Scientist: The target is an RNA polymerase sigma-70 region 4 domain-containing protein from Chloroflexota.

Target sequence: MSAEAIIHQCECEVCKAGLEAEIVKSHQRINLFLSRLNEPQRRWYAATLSEEGDSPSDCQLALITGLDEKTIRRGKAEMQDQLSFLPADRQRREGGGRLRAEKKTRS

Starting binder: QLLSRKEMLRVHERLFLKALKEDPEMAREIERIFKELSGEEAFREMARLLKKVLREKFGWSDMTINNFLRYFRKLLKKFEKNPEAFERIMRMAQ

Here is the predicted structure of the unmutated complex.
């Protein structure tokens, strides 16, 4: 029996009201994508959504994605920092090992 | 794509209308408040009424309600500059 991804249902006021089909579809696609990401990847992607102009806010992103606001603020800070704490070569490895912001000594 | 700030205000205007239609007594109180109060005081009184309807009749969480109210604050400022727009919404809610 295959595992099925849990896909967050957007809780923003627009989706809860069902008033704008295109917004509902957009948020459903965002959450479909997020369901395939690990935890740090989710917060980094959510951070990019607010960089697309004048919205959404941290609160709105939390409603859309299901991440709490603290997690969203963390993702925004990490993206602003250009993810300098995580060398690109480690992104292909599954979540073993601790991340160290000041050291790149693993083999 | 994401909606512009102007488009989001129009969507929230429709949300406001939907709430007014759901509770006509609240709609009458909202109309009275708009005529008698202004600025932050009007917002606080309207927000209290809207929050109750959105929680009790729409089943929204406080977080969802607060996000709506953030946009509603902007919508109310727009209505104060153009009262005819508010009166049109109130007529549509009847």

Colleague: All structures and changes in binding here are computed predictions, not measurements.

Scientist: The first trial is N67S, in the binder's fourth helix. N67 hydrogen-bonds to target E13 and packs against E13, C59, Q60 and L63. What does serine do?

Colleague: It brings a predicted gain, so this design becomes the template for further swaps. S67 keeps the bond to target E13 but gives up the packing, while binder L2 and K18 pick up target L49 and L19, respectively. The contacts don't clearly explain the gain.

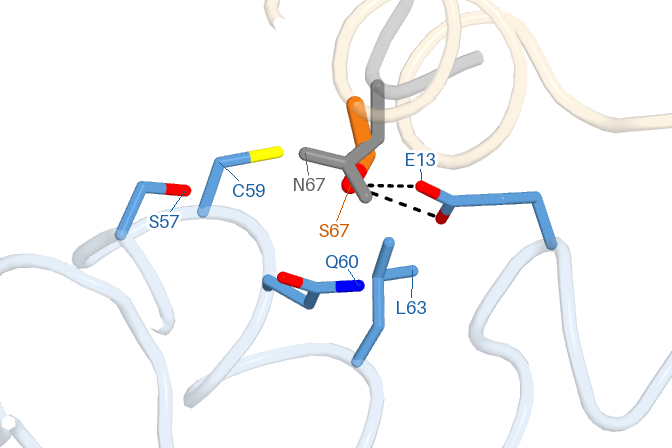
N67S near target E13, C59, Q60 and L63, with the old side chain gray, the new one orange and target residues blue. Throughout, dashed lines are the polar contacts of just the one model drawn; only those that persist from model to model count as bonds in the text.

Scientist: In the same helix, M63 rests against target C59, A62 and L63, and Y71 hydrogen-bonds to target S55. What about M63I+Y71Q?

Colleague: That is a predicted loss. I63 reaches only target L63, and Q71 loses the bond and just grazes target E13. Both replacements may be too short, though their effects can't be separated.

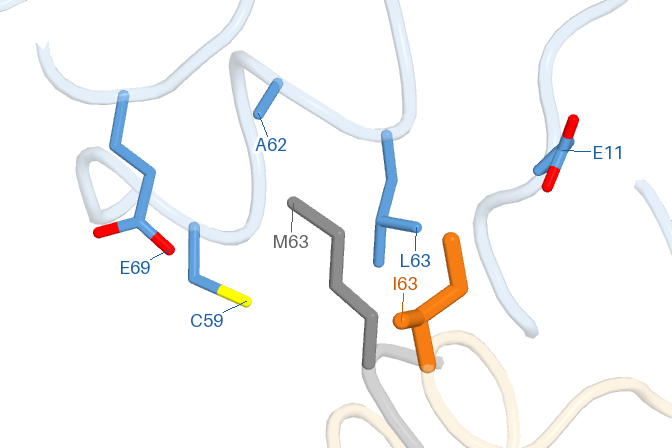
M63I with target C59, A62, L63 and E69.

Scientist: M8, in the first helix, only brushes target V14, S55 and Q60. W60, in a binder loop, lies against target E13 and K16. How does M8Y+W60P fare?

Colleague: The pair gives a predicted loss. Y8 finds a hydrogen bond to target H27, but P60 has no lasting contact. Removing the broad ring, or constraining the loop with proline, may cost more than the new bond returns.

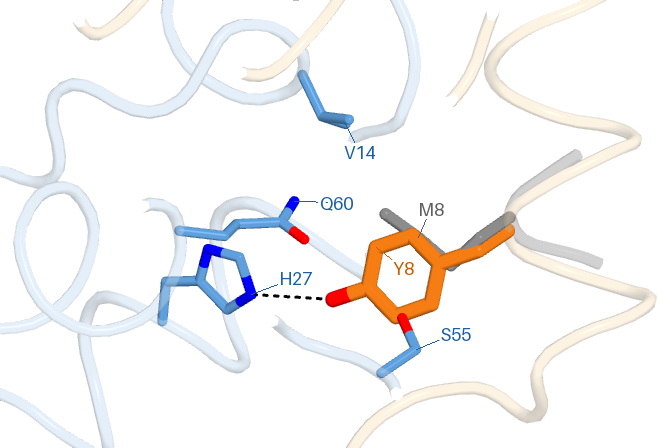
M8Y among target V14, H27, S55 and Q60.

Scientist: Next is L2F+L15K. L2, in the binder's opening loop, touches target L49 and P56, and L15, in the first helix, touches target E13 and L19.

Colleague: A loss is predicted. F2 keeps both partners and adds target I64, whereas K15 trades its partners for target A17. Lysine may cover this patch less well than leucine, despite the nearby acid, but either swap could be responsible.

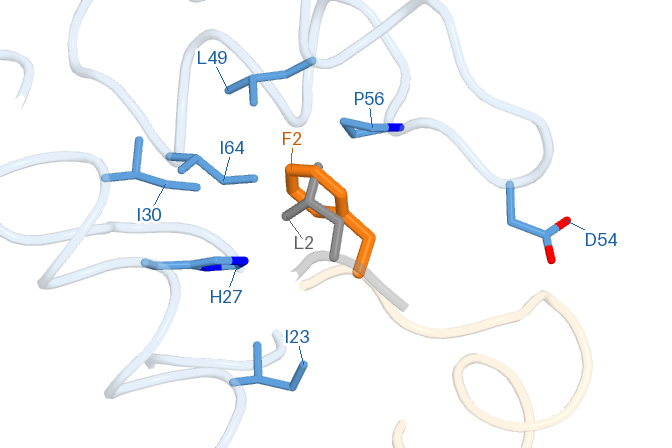
L2F beside target L49, P56 and I64.

Scientist: And W60L+R70K? W60 has those contacts with target E13 and K16, while R70, in the fourth helix, hardly reaches target S57.

Colleague: Predicted binding is about level, and the template stays. L60 retains only target K16, K70 settles against target S57, and binder V11 and T64 add contacts. Small gains and losses may cancel.

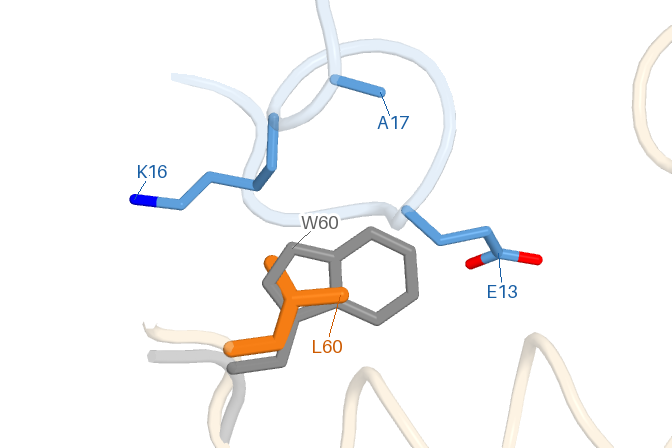
W60L with target E13, K16 and A17.

Scientist: K18, in the first helix, leans on target L19. T64, in the fourth, hydrogen-bonds to the backbone of target E11 and packs against E13. What comes of K18M+T64Y?

Colleague: A large predicted loss. The binder can't be placed reliably, so there are no new contacts to read. Tyrosine may be too bulky where threonine's hydroxyl sits against the target backbone, but that swap isn't tested alone.

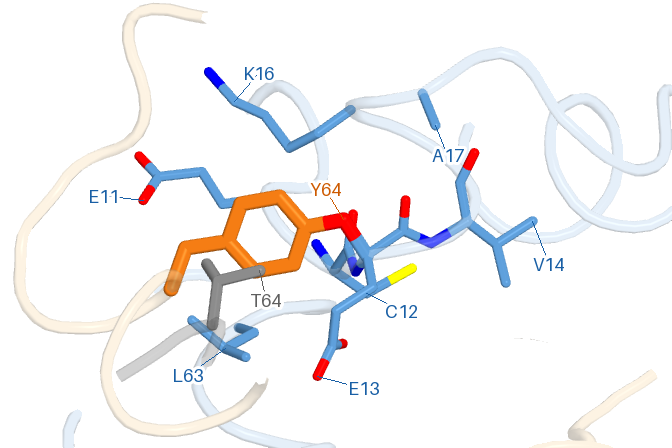
T64Y with target E11, C12, E13 and L63.

Scientist: Then K18H+R70V, again changing the lysine on target L19 and the arginine that skims target S57?

Colleague: This yields a predicted gain, and both swaps enter the template. H18 still lies on target L19, and V70 scarcely meets S57. Elsewhere, binder V11 gains target I23, binder Y71 gains target Q60, and binder L15 exchanges target L19 for V14. The benefit may come from that surrounding adjustment, with neither swap earning sole credit.

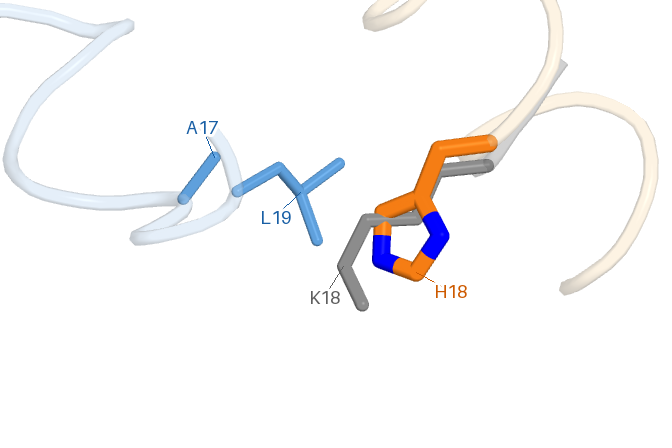
K18H next to target A17 and L19.

Scientist: What about T64R+S67L? T64 bonds to the backbone of target E11, and S67 to target E13.

Colleague: The predicted loss is large, and no dependable bound arrangement emerges. Both small hydroxyl side chains are gone: leucine's side chain can't hydrogen-bond, and arginine is much longer than threonine. Lost bonds or crowding are plausible causes.

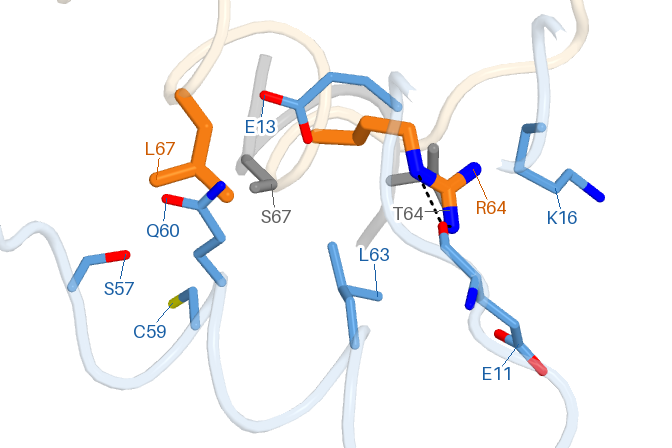
T64R+S67L with target E11, E13, C59, Q60 and L63.

Scientist: S67H+V70Y replaces the serine bonded to target E13 and the valine at the edge of target S57. How does it compare?

Colleague: It comes out as a predicted gain, and the template takes both. H67 keeps the bond to target E13, adds one to the backbone of P56, and packs against E13, C59, Q60 and L63. Y70 lies on target P56. Histidine's compact ring has two nitrogens, which may let it bridge polar partners while filling the space, and aromatic rings often pack well on proline. Either swap, or both, could matter.

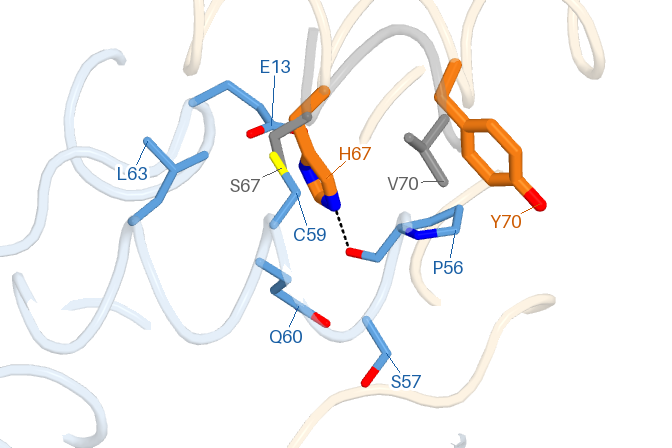
S67H+V70Y among target E13, P56, C59, Q60 and L63.

Scientist: Now H67S+Y71W. H67 has the network you describe, and Y71 only glances off target E13.

Colleague: Together they produce a predicted loss. S67 holds just the bond to target E13, W71 makes little contact, and binder Y70 comes off target P56. Tryptophan apparently doesn't make up for what histidine provides.

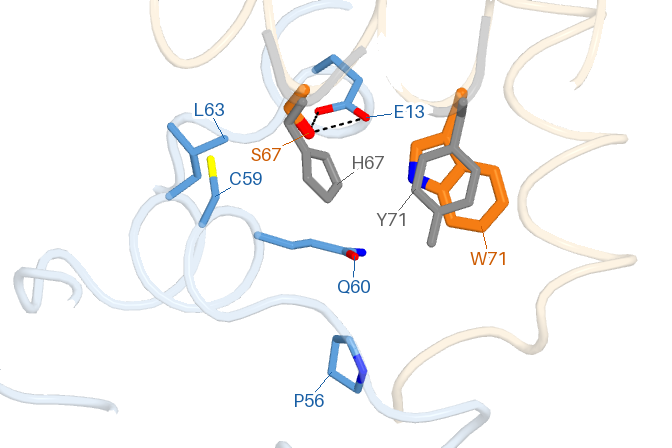
H67S+Y71W with target E13, P56 and Q60.

Scientist: R5, in the first helix, forms salt bridges with target E52 and D54. What does R5T do alone?

Colleague: Predicted binding is essentially unchanged, so the template keeps R5. T5 has no persistent contact, while binder R14 adds contacts with target L19 and E20. The bridges seem dispensable, perhaps because water competes for such charges or because other contacts compensate.

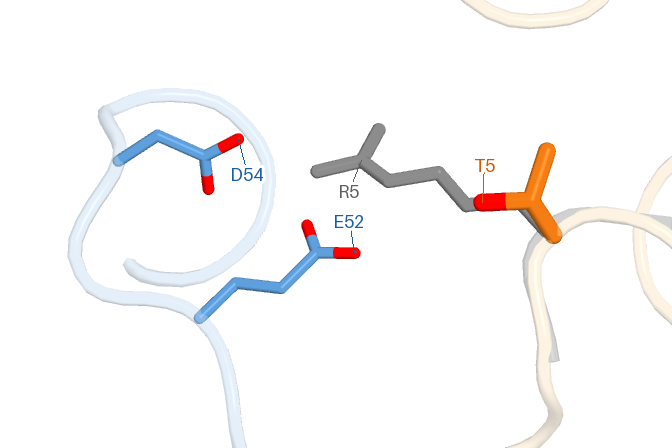
R5T beside target E52 and D54.

Scientist: Consider T64V+F68Y, both in the fourth helix. T64 bonds to the backbone of target E11 and touches C12 and E13, while F68 rests on target E13.

Colleague: The result is a predicted loss. V64 packs against target E13, K16 and L63 but lacks the backbone bond, and Y68 stays on target E13. Valine is nearly threonine's shape, which points to the missing hydroxyl, although F68Y could contribute.

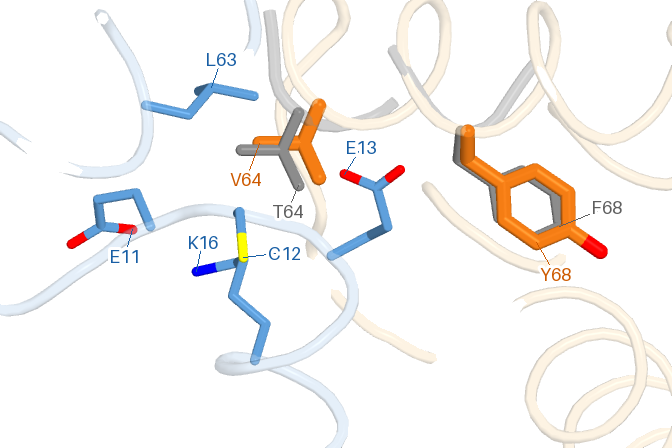
T64V+F68Y with target E11, C12, E13, K16 and L63.

Scientist: V11, in the first helix, sits against target V14 and E20, and Y70 against target P56. What happens with V11N+Y70W?

Colleague: There is a large predicted loss. N11 hardly engages those partners, and binder L15 and H18 lose target V14 and L19, respectively. W70 still covers target P56. A polar asparagine may unsettle the first helix's nonpolar contacts, though the tryptophan isn't ruled out.

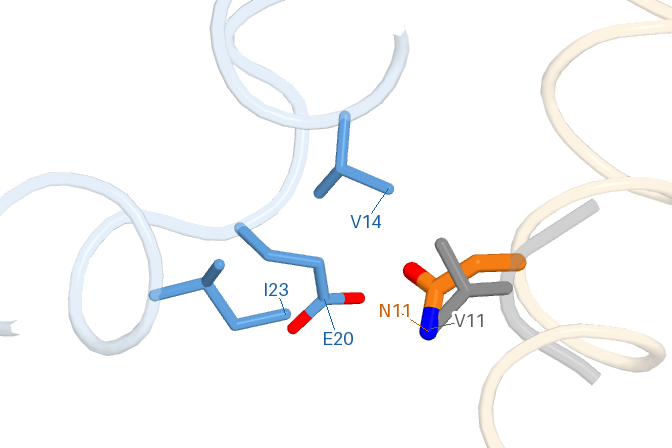
V11N near target V14, E20 and I23.

Scientist: And H67Y by itself? H67 bonds to target E13 and the P56 backbone, amid C59, Q60 and L63.

Colleague: That single swap causes a large predicted loss. Y67 keeps the packing, extends it to target P56 and bonds to Q60, but both of histidine's hydrogen bonds vanish. This suggests that the particular polar partners matter more here than added ring surface.

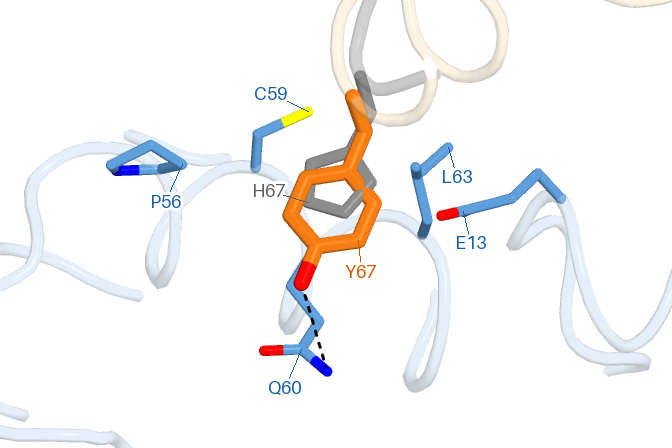
H67Y among target E13, P56, C59, Q60 and L63.

Scientist: R14, in the first helix, makes a salt bridge with target E20, and F68 touches target E13. How does R14F+F68T turn out?

Colleague: As a large predicted loss, with no trustworthy placement of the binder. Phenylalanine can't form the salt bridge, and threonine offers less packing surface and favors helices less. Without contacts to inspect, the cause stays uncertain.

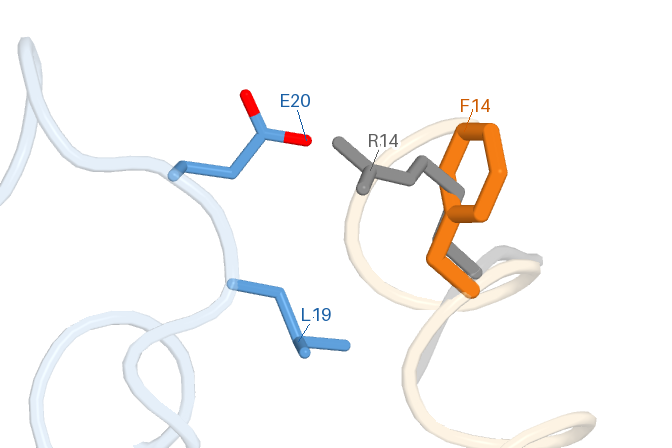
R14F laid onto the template's pose, with target L19 and E20.

Scientist: What of H67R+Y70F? H67 links target E13 to the P56 backbone, and Y70 lies on that same proline.

Colleague: A large loss is predicted. R67 packs against target C59, Q60 and L63 but makes neither hydrogen bond, and F70 has no stable contact. Positive charge near target E13 seems insufficient without suitable geometry, though losing tyrosine's hydroxyl may also count.

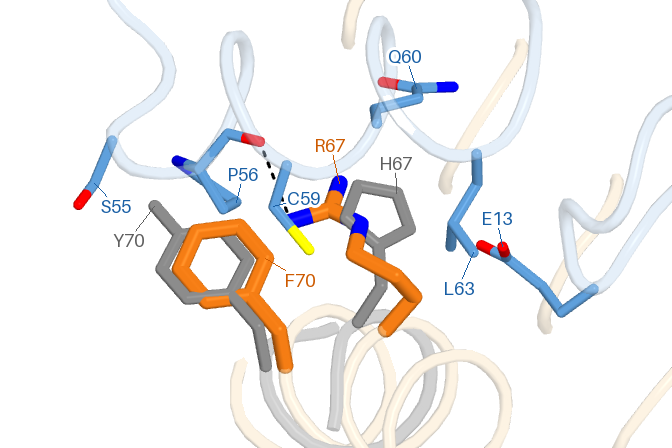
H67R+Y70F with target E13, P56, C59, Q60 and L63.

Scientist: L2 now nestles against target L49, S50 and L61, and R5 pairs with target E52 and D54. What does L2E+R5E give?

Colleague: It gives a large predicted loss, and the binder shifts on the target. E2 only skims target L49, and E5 makes no sustained contact. Since R5T is tolerated, missing salt bridges alone are an unlikely explanation. Charge on the leucine patch, repulsion from the target's acids, or both are more plausible.

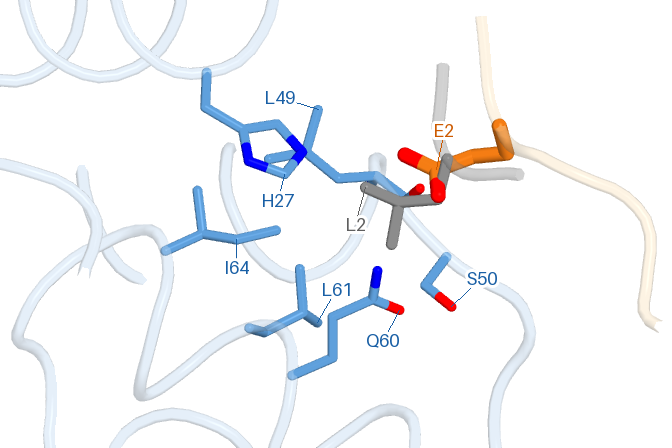
L2E near target L49, S50, L61 and I64.

Scientist: Which design is best overall?

Colleague: The template from the ninth trial, which differs from the start by K18H+N67H+R70Y. It shows a large predicted gain over the starting binder, and its interface is modelled with confidence.

Final binder: QLLSRKEMLRVHERLFLHALKEDPEMAREIERIFKELSGEEAFREMARLLKKVLREKFGWSDMTINHFLYYFRKLLKKFEKNPEAFERIMRMAQ

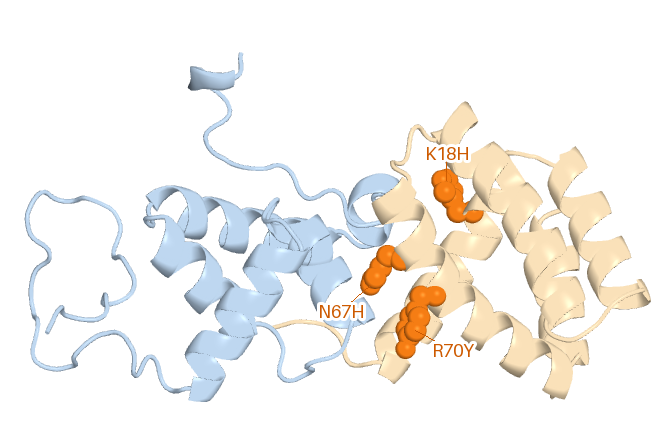
The whole final complex, with the target pale blue, the binder pale orange and side chains that differ from the start as orange spheres.

Scientist: So what does this target want from a binder?

Colleague: The predictions favor surrounding target E13, with hydrogen bonds from binder H12 and H67 and packing from binder L15, W60, T64 and F68. Position 67 does best with a side chain that keeps that bond: serine serves, and histidine paired with Y70 does better, also engaging target P56. At 64 they favor a small hydroxyl residue that reaches the backbone of target E11.

Around that center, they favor nonpolar contacts: binder L2 on target L49 and L61, binder V11 and L15 on target V14, and binder M63 on target C59, A62 and L63. Binder R10 and R14 pair with target E20, while R5's salt bridges appear optional.

The clearest thing to avoid is tyrosine at 67. Paired swaps, where blame is less certain, also argue against leucine or arginine there, bulk or a missing hydroxyl at 64, polar residues at 11 and 15, proline at 60, acids at 2 and 5, and giving up R14 and F68 together.